Designing a nanobody against a bacterial DUF4280 domain-containing protein

The surface this nanobody covers on its target, a bacterial DUF4280 domain-containing protein, is made of strands bearing hydrophobic side chains and of neighbouring loops rich in proline and glycine. All structures and binding effects here are computed predictions, and experiments might show something different.

Target sequence: MGSFILQFGCTILCPHGGVTNVVTTNSRVRVSGSFALLATDTYTITGCPFTTPAGSHPCVTIQWQNEAKRVKVSGNPVLLQTSIGLCKAADGVVQGTALITGVQTRVRGM

Starting nanobody: EVQLVESGGGLVEAGGSLRLSCVASGLTSNTLMLAWFRQVPGQEREFVSHIILIFGTTYYADSVKGRFTISRDNAKNAMYLQMNELKPDDTAVYYCAARNFTNTGNGGYKAYDFWGQGTQVTVSS

Folding the sequences together gives this model.
């Protein structure tokens, strides 16, 4: 039993609609023609409109949980559709979990 | 082009309810989300609630959470804001807004591309 592997080009959003850009170090392993995303890649959120009474407080980065336990690229776990992305503001406050779509449907991992 | 028309505002006693409607036309695959904002004269527009179109997920400002509910009817191209347990502090002009995927603006109202004309909600004590 496994979950679909996340690939470069899928869409990852914070719950407030910020859009995630990914810089991957994976140059080896592709799924459905795109590089698999790693838990250790850089995930930067831009355009998050979230505010508090104190002012703008956007999500800026993602900390992943429940990444693949068995499928790795150079020792780095791949991300799965079932992985949990904690969306964080610059001060480290978690403001929700990532929303994921556009995941390829051919290759699963654990 | 995206066009947004609000309706349903009015005068209501504290503790009462209103339902606002936003008819949205011209939505495209580039449209990320629809939202409600509100504005008291002399202040910036304040976020109330949003719905992310491709996921159907919703988010609320802390000041309205548990009292307000955003929903959508795709068949009617409409978004709604059900406002319960209204308080005098909820008095404002309420705006419907839409945001494209491509808008990278800072938080708050500056991140939204399209706006309606607004509908007045007045809550009396």
């Amino acid at each position: 039993m496994g979950s679909f592997i996340l690939q470069f080009g899928c869409t990852i959003l914070c719950p407030h609609g910020g859009v995630t850009n990914v810089v991957t170090t994976n140059s080896r392993v592709r799924v459905s023609g795109s590089f698999a995303l790693l838990a250790t890649d850089t995930y930067t959120i831009t355009g998050c409109p979230f505010t508090t009474p104190a002012g703008s407080h956007p999500c800026v980065t993602i900390q992943w949980q429940n990444e693949a336990k068995r499928v790795k690229v150079s020792g780095n776990p791949v991300l799965l559709q079932t992985s949990i992305g904690l969306c964080k503001a610059a001060d480290g406050v978690v403001q929700g979990t990532a929303l994921i779509t556009g995941v390829q449907t051919r290759v699963r991992g654990m | 082009e995206v066009q947004l028309v609000e309706s349903g505002g009015g005068l209501v006693e504290a503790g009462g309810s209103l339902r606002l409607s936003c008819v949205a036309s011209g939505l495209t695959s580039n449209t990320l989300m629809l939202a409600w904002f509100r504005q008291v004269p002399g202040q910036e527009r304040e976020f109330v609630s949003h719905i992310i179109l491709i996921f159907g997920t919703t988010y609320y400002a802390d000041s309205v959470k548990g009292r307000f509910t955003i929903s959508r009817d795709n068949a009617k191209n409409a978004m709604y804001l059900q406002m319960n347990e209204l308080k005098p502090d909820d008095t404002a002009v309420y705006y419907c807004a839409a945001r494209n995927f491509t808008n990278t603006g800072n938080g708050g109202y500056k991140a939204y591309d399209f706006w309606g004309q607004g509908t007045q909600v007045t809550v009396s004590s």

Residues are numbered sequentially along each chain, without an antibody scheme. At the start, the binder's CDR1 lies against target Leu13 and Gly17. CDR2 reaches target Leu13, Pro15, His16, Phe50 and Leu99 through Thr101, while CDR3 meets target Gly47 and Pro49. Each step edits the incumbent, the best design so far, and is compared with it.

1. Binder Asn103, in CDR3, only grazes target Gly47. Is the N103S variant worth pursuing for predicted binding? Result: Yes, it is predicted to bind better, and it becomes the incumbent. Ser103 makes no lasting contact with the target, so the contacts do not explain the gain.

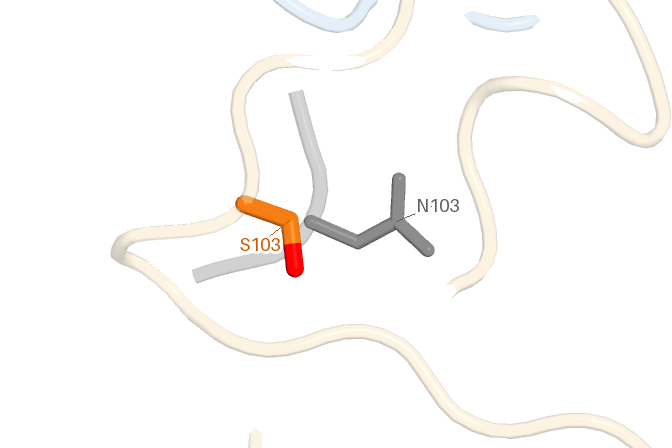
Close-up of N103S, with the old side chain gray and the new one orange; target residues, blue in these views, are too distant to appear here. These views use one predicted model apiece and draw its polar contacts as dashes; the discussion ignores those that don't recur across predictions.

2. Binder Asn106, in CDR3, hydrogen-bonds to the backbone of target Gly47. Does N106V leave the predicted affinity intact? Result: No, predicted affinity actually increases greatly, and the edit is kept. Val106 gives up that hydrogen bond but nestles against target Gly47 and Pro58, and the backbone of binder Gly107 gains a hydrogen bond to target Ser56. A compact nonpolar side chain probably suits this glycine and proline surface better than an amide, which is costly to withdraw from water.

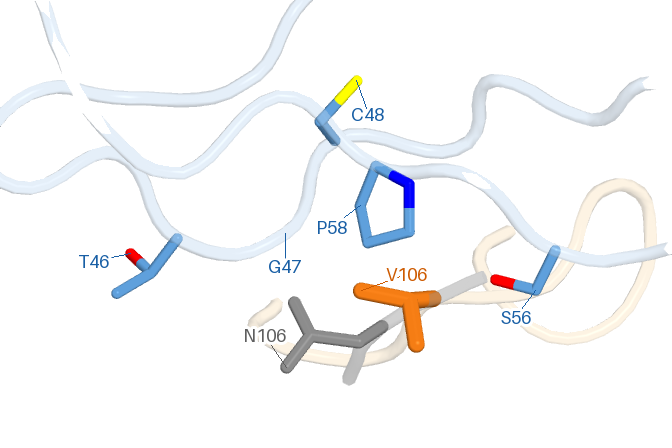
N106V with target Thr46, Gly47, Cys48, Ser56 and Pro58.

3. Binder Phe55, in CDR2, lies across target Leu13, Leu99, Ile100 and Thr101. Does F55V retain, exceed or fall short of the incumbent's modelled binding? Result: It falls short in the prediction, so Phe55 stays. Val55 reaches only target Thr101. Valine is also hydrophobic, but it appears too short to span the largely nonpolar patch that the ring covers.

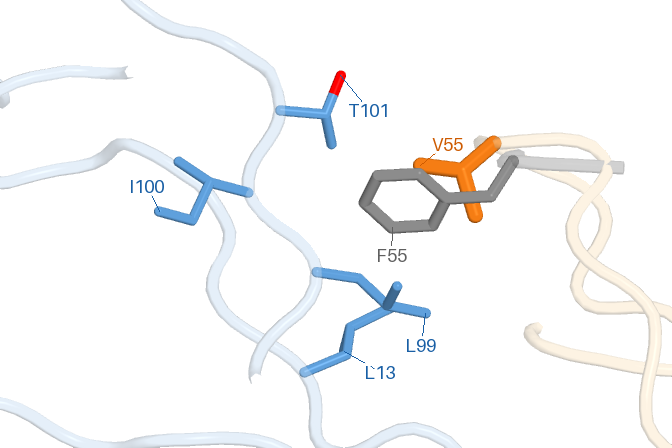
F55V with target Leu13, Leu99, Ile100 and Thr101.

4. Binder Thr104, in CDR3, brushes target Thr46 and Gly47. Would T104E be expected to bind any differently from the incumbent? Result: Yes, it is predicted to bind far more weakly, and it is discarded. Glu104 still skims target Gly47, but binder Val106 loses target Pro58, and the bond from binder Gly107 to target Ser56 disappears. The longer, charged side chain may shift the loop, displacing neighbours that make closer contact than it does.

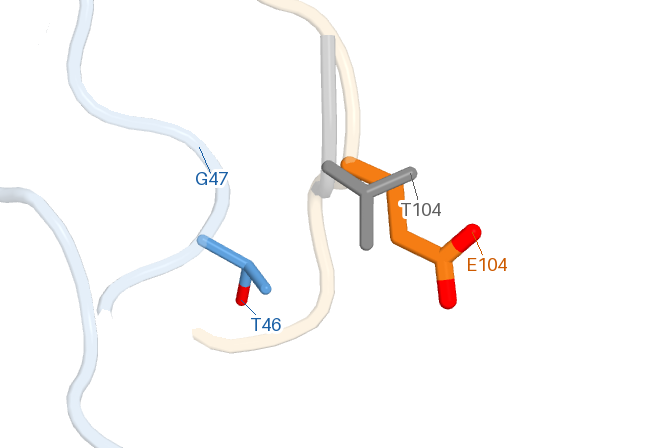
T104E with target Thr46 and Gly47.

5. Binder Leu32, in CDR1, rests against target Leu13 and Gly17. How does computed binding shift, if at all, with L32F? Result: It shifts sharply downward in the prediction, and Leu32 stays. The variant cannot be placed reliably on the target, so its contacts are unknown. One possibility is that a rigid ring fits poorly where leucine approaches the target so closely.

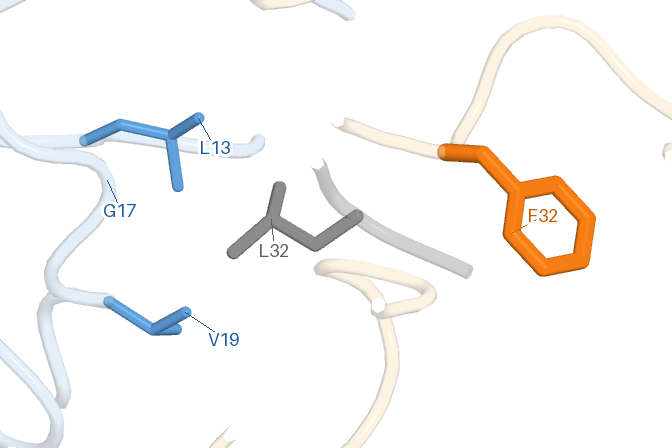
L32F with target Leu13, Gly17 and Val19.

6. Binder Phe101, in CDR3, makes glancing contact with target Thr11, Leu13 and Val19. How is predicted binding affected by F101R? Result: Very negatively, and the incumbent stands. Arg101 grazes target Thr11 and Val19 but no longer Leu13, and binder Val106 loses target Pro58. A charge may be unwelcome beside these mostly nonpolar strand residues, or the ring may help support the shape of CDR3.

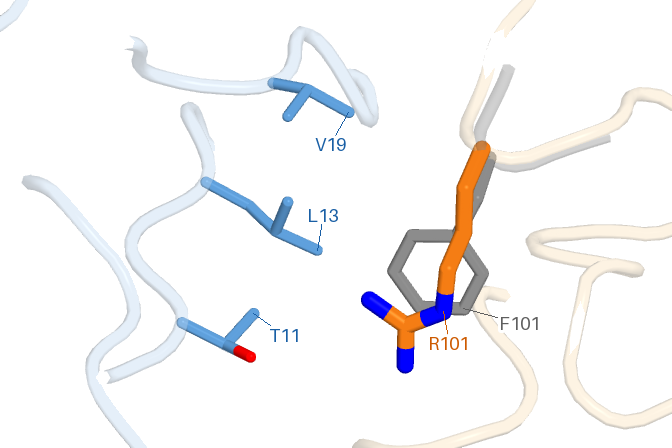
F101R with target Thr11, Leu13 and Val19.

7. Binder Thr57, in CDR2, lightly contacts target Leu99. Is the T57V variant worth pursuing for predicted binding? Result: No, it is predicted to bind much worse, so Thr57 stays. Val57 sits more firmly against target Leu99, but binder Arg99 no longer lies snugly on target Gly47, and binder Val106 loses target Pro58. Exchanging a hydroxyl for a methyl hardly changes size, yet it may reseat the binder, tightening a local contact at the expense of CDR3.

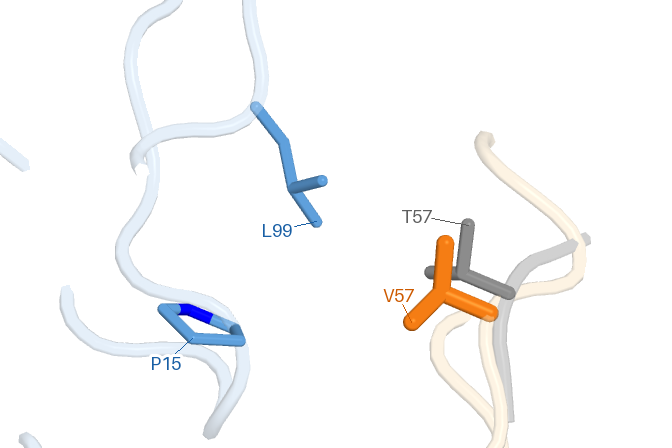
T57V with target Pro15 and Leu99.

8. Binder Arg99, in CDR3, hydrogen-bonds to the backbones of target Gly17 and Gly47 and also leans on Gly47. Does R99M leave the predicted affinity intact? Result: No, predicted affinity drops steeply, and the edit is rejected. No trustworthy arrangement of the complex emerges. Methionine keeps much of arginine's length, but its side chain cannot donate hydrogen bonds, so it probably fails to bridge the two target segments.

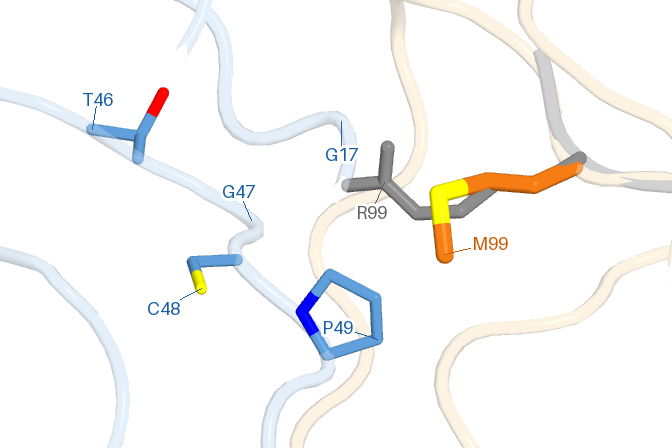
R99M laid onto the earlier design's pose, with target Gly17 and Thr46 through Pro49.

9. Binder Ile54, in CDR2, presses against target Thr101. Does I54V retain, exceed or fall short of the incumbent's modelled binding? Result: It is predicted to fall short, and Ile54 stays. Val54 only just reaches target Thr101. Both side chains are branched and nonpolar, so the loss likely comes from valine being one carbon shorter.

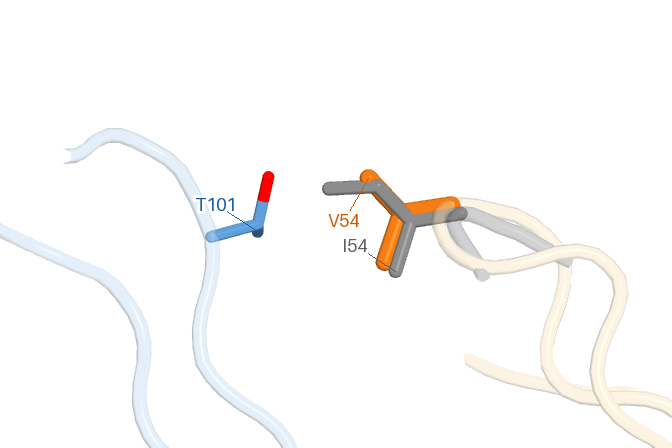
I54V with target Thr101.

10. Binder Val106 sits against target Gly47 and Pro58. Would V106S be expected to bind any differently from the incumbent? Result: Yes, more weakly in the prediction, so Val106 stays. Ser106 keeps the contact with target Gly47 but loses Pro58, and binder Gly107 no longer bonds to target Ser56. Neither serine nor the original asparagine engages the proline, which supports the inference that nonpolar bulk matters here.

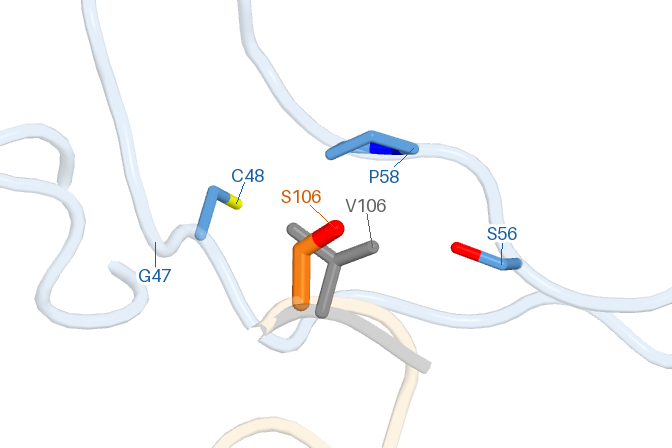
V106S with target Gly47, Cys48, Ser56 and Pro58.

11. Binder Gly108, in CDR3, shares a backbone-to-backbone hydrogen bond with target Pro49. How does computed binding shift, if at all, with G108R? Result: It is predicted to shift far downward, and the incumbent stands. Arg108 meets target Thr51, but the backbone bond is gone. Binder Val106 also loses target Gly47 and Pro58, and binder Gly107 loses its bond to target Ser56. Glycine probably permits a close approach or a backbone bend on which this whole stretch depends.

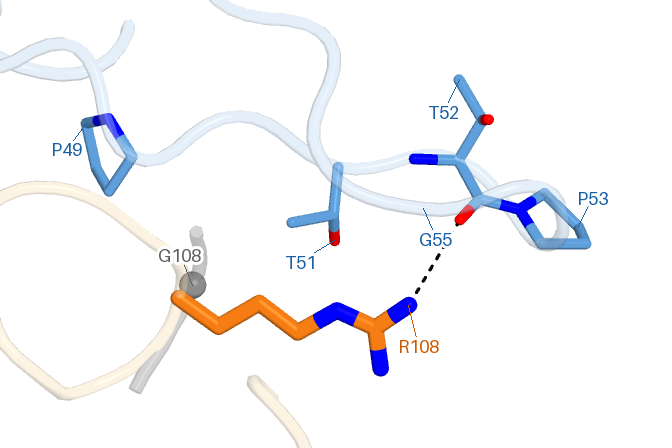
G108R with target Pro49, Thr51, Thr52, Pro53 and Gly55.

12. Binder Gly105, in CDR3, has only faint contact with target Gly47. How is predicted binding affected by G105L? Result: Negatively, by a wide margin, and the edit is dropped. The variant's position on the target is uncertain, leaving no contacts to explain the loss. A bulky hydrophobic side chain may disturb the loop as it is currently built.

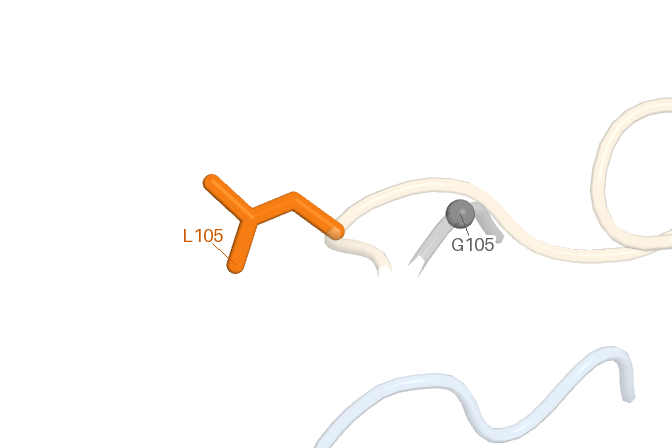
G105L laid onto the earlier design's pose, with no target residue near enough to draw.

13. Binder Leu32 contacts target Leu13 and Gly17, while binder Arg99 bonds to the backbones of target Gly17 and Gly47 and rests on the latter. Is the variant with L32Y and R99N worth pursuing for predicted binding? Result: No, it is predicted to bind far worse, and neither edit is kept. The complex cannot be modelled with confidence. Tyrosine may fit poorly, and asparagine may be too short to replace arginine's bridge. Both ideas agree with steps 5 and 8, but the loss cannot be assigned to either edit.

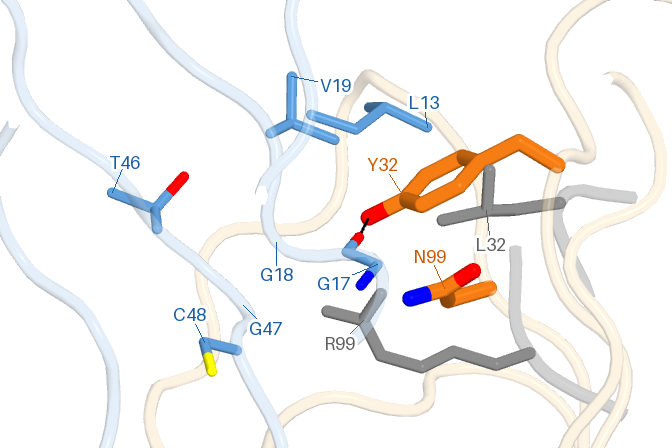
L32Y and R99N with target Leu13, Gly17 through Val19 and Thr46 through Cys48.

14. In the binder's CDR3, Asn100 has no persistent target contact, and Gly105 skims target Gly47. Do N100G and G105K together leave the predicted affinity intact? Result: No, predicted affinity increases, and both edits join the incumbent. Gly100 still makes no lasting contact and Lys105 only skims target Gly47, so these contacts do not explain the gain. A change in the loop's preferred shape is possible, but neither edit can be credited alone. Despite step 12, position 105 can carry a side chain, at least lysine in the company of Gly100.

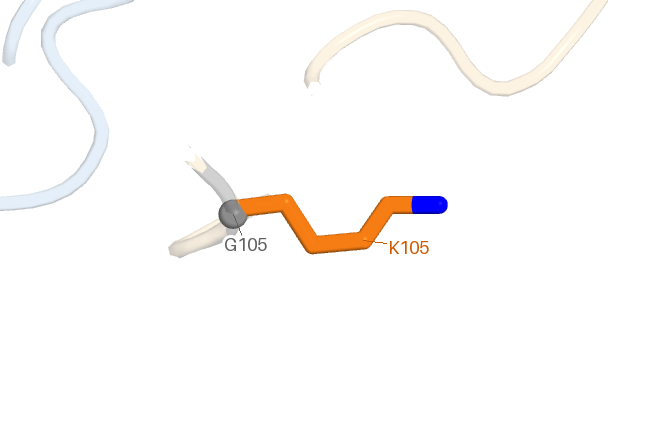
G105K, with no target residue near enough to draw.

15. Binder Leu32 now rests on target Gly17, and binder Ala111, in CDR3, lies against target Pro49. Does the variant with L32I and A111E retain, exceed or fall short of the incumbent's modelled binding? Result: It is predicted to fall far short, and both edits are discarded. No dependable placement on the target is found. Isoleucine branches nearer the backbone than leucine, and glutamate brings bulk and charge to a proline contact, so either or both could be responsible.

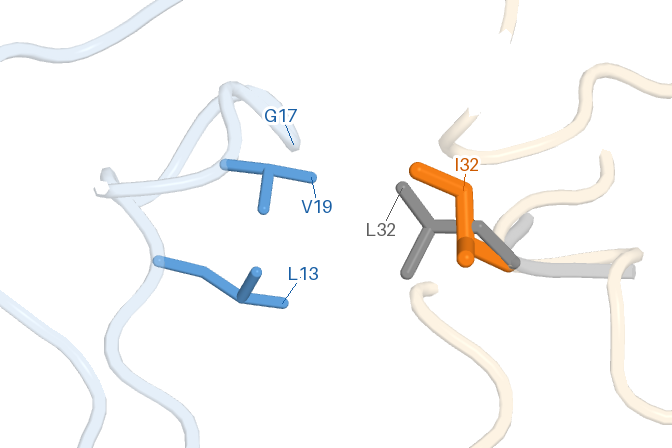
L32I laid onto the earlier design's pose, with target Leu13, Gly17 and Val19.

16. Binder Met33, in CDR1, covers target Gly17, and binder Gly107 now only brushes target Pro49, Thr51 and Ser56. How is predicted binding affected by M33Q with G107L? Result: Very negatively, so the incumbent stands. The variant's arrangement on the target is too uncertain to read. Glutamine may be too polar to replace methionine, and leucine may crowd the target loop, but their effects cannot be separated.

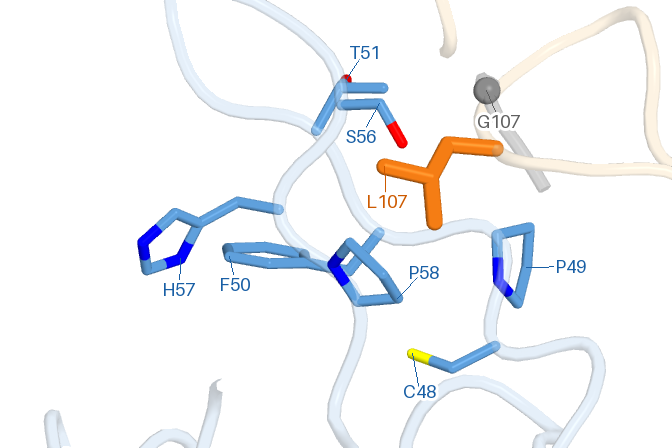
G107L laid onto the earlier design's pose, with target Cys48 through Thr51 and Ser56 through Pro58.

The best design overall is the incumbent from step 14, carrying N100G, N103S, G105K and N106V. It is predicted to bind far better than the starting nanobody, and its interface is modelled with confidence.

Final nanobody: EVQLVESGGGLVEAGGSLRLSCVASGLTSNTLMLAWFRQVPGQEREFVSHIILIFGTTYYADSVKGRFTISRDNAKNAMYLQMNELKPDDTAVYYCAARGFTSTKVGGYKAYDFWGQGTQVTVSS

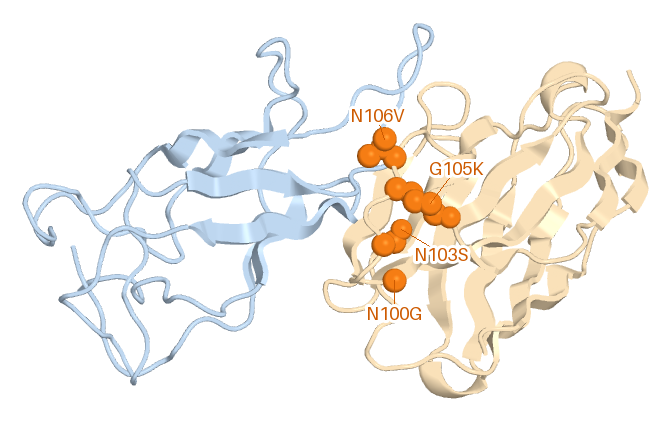
The whole final complex, with the target pale blue, the binder pale orange and the side chains that differ from the start shown as orange spheres.

Against this target, the predictions favor a binder that combines hydrogen bonds to exposed backbone with closely fitted nonpolar side chains. Binder Arg99 bridges the backbones of target Gly17 and Gly47, and binder Gly108 pairs with the backbone of target Pro49. Binder position 106 does best with a compact hydrophobe, valine, against target Gly47 and Pro58. On the strands, reach appears to matter: binder Phe55 spans target Leu13 and Leu99 through Thr101, and isoleucine is preferred to valine at binder position 54.

Completing the interface, binder Leu32 and Met33 cover target Gly17, binder Thr57 meets target Leu99, and the small binder Ala111 fits against target Pro49. Binder His50 bonds to the backbone of target Pro15 and contacts His16, while binder Tyr59 lies against target His16 and Phe50, though neither binder position is tested by an edit. The predictions also favor binder Ser103 and the pairing of Gly100 with Lys105, for reasons the contacts leave open.

In the binder, the predictions argue against an aromatic ring at 32, valine at 57, the loss of arginine at 99, a small polar residue at 106 and a bulky replacement for Gly108. They also disfavor arginine at 101, glutamate at 104 and leucine on its own at 105, so even a residue that scarcely meets the target is not necessarily free to change.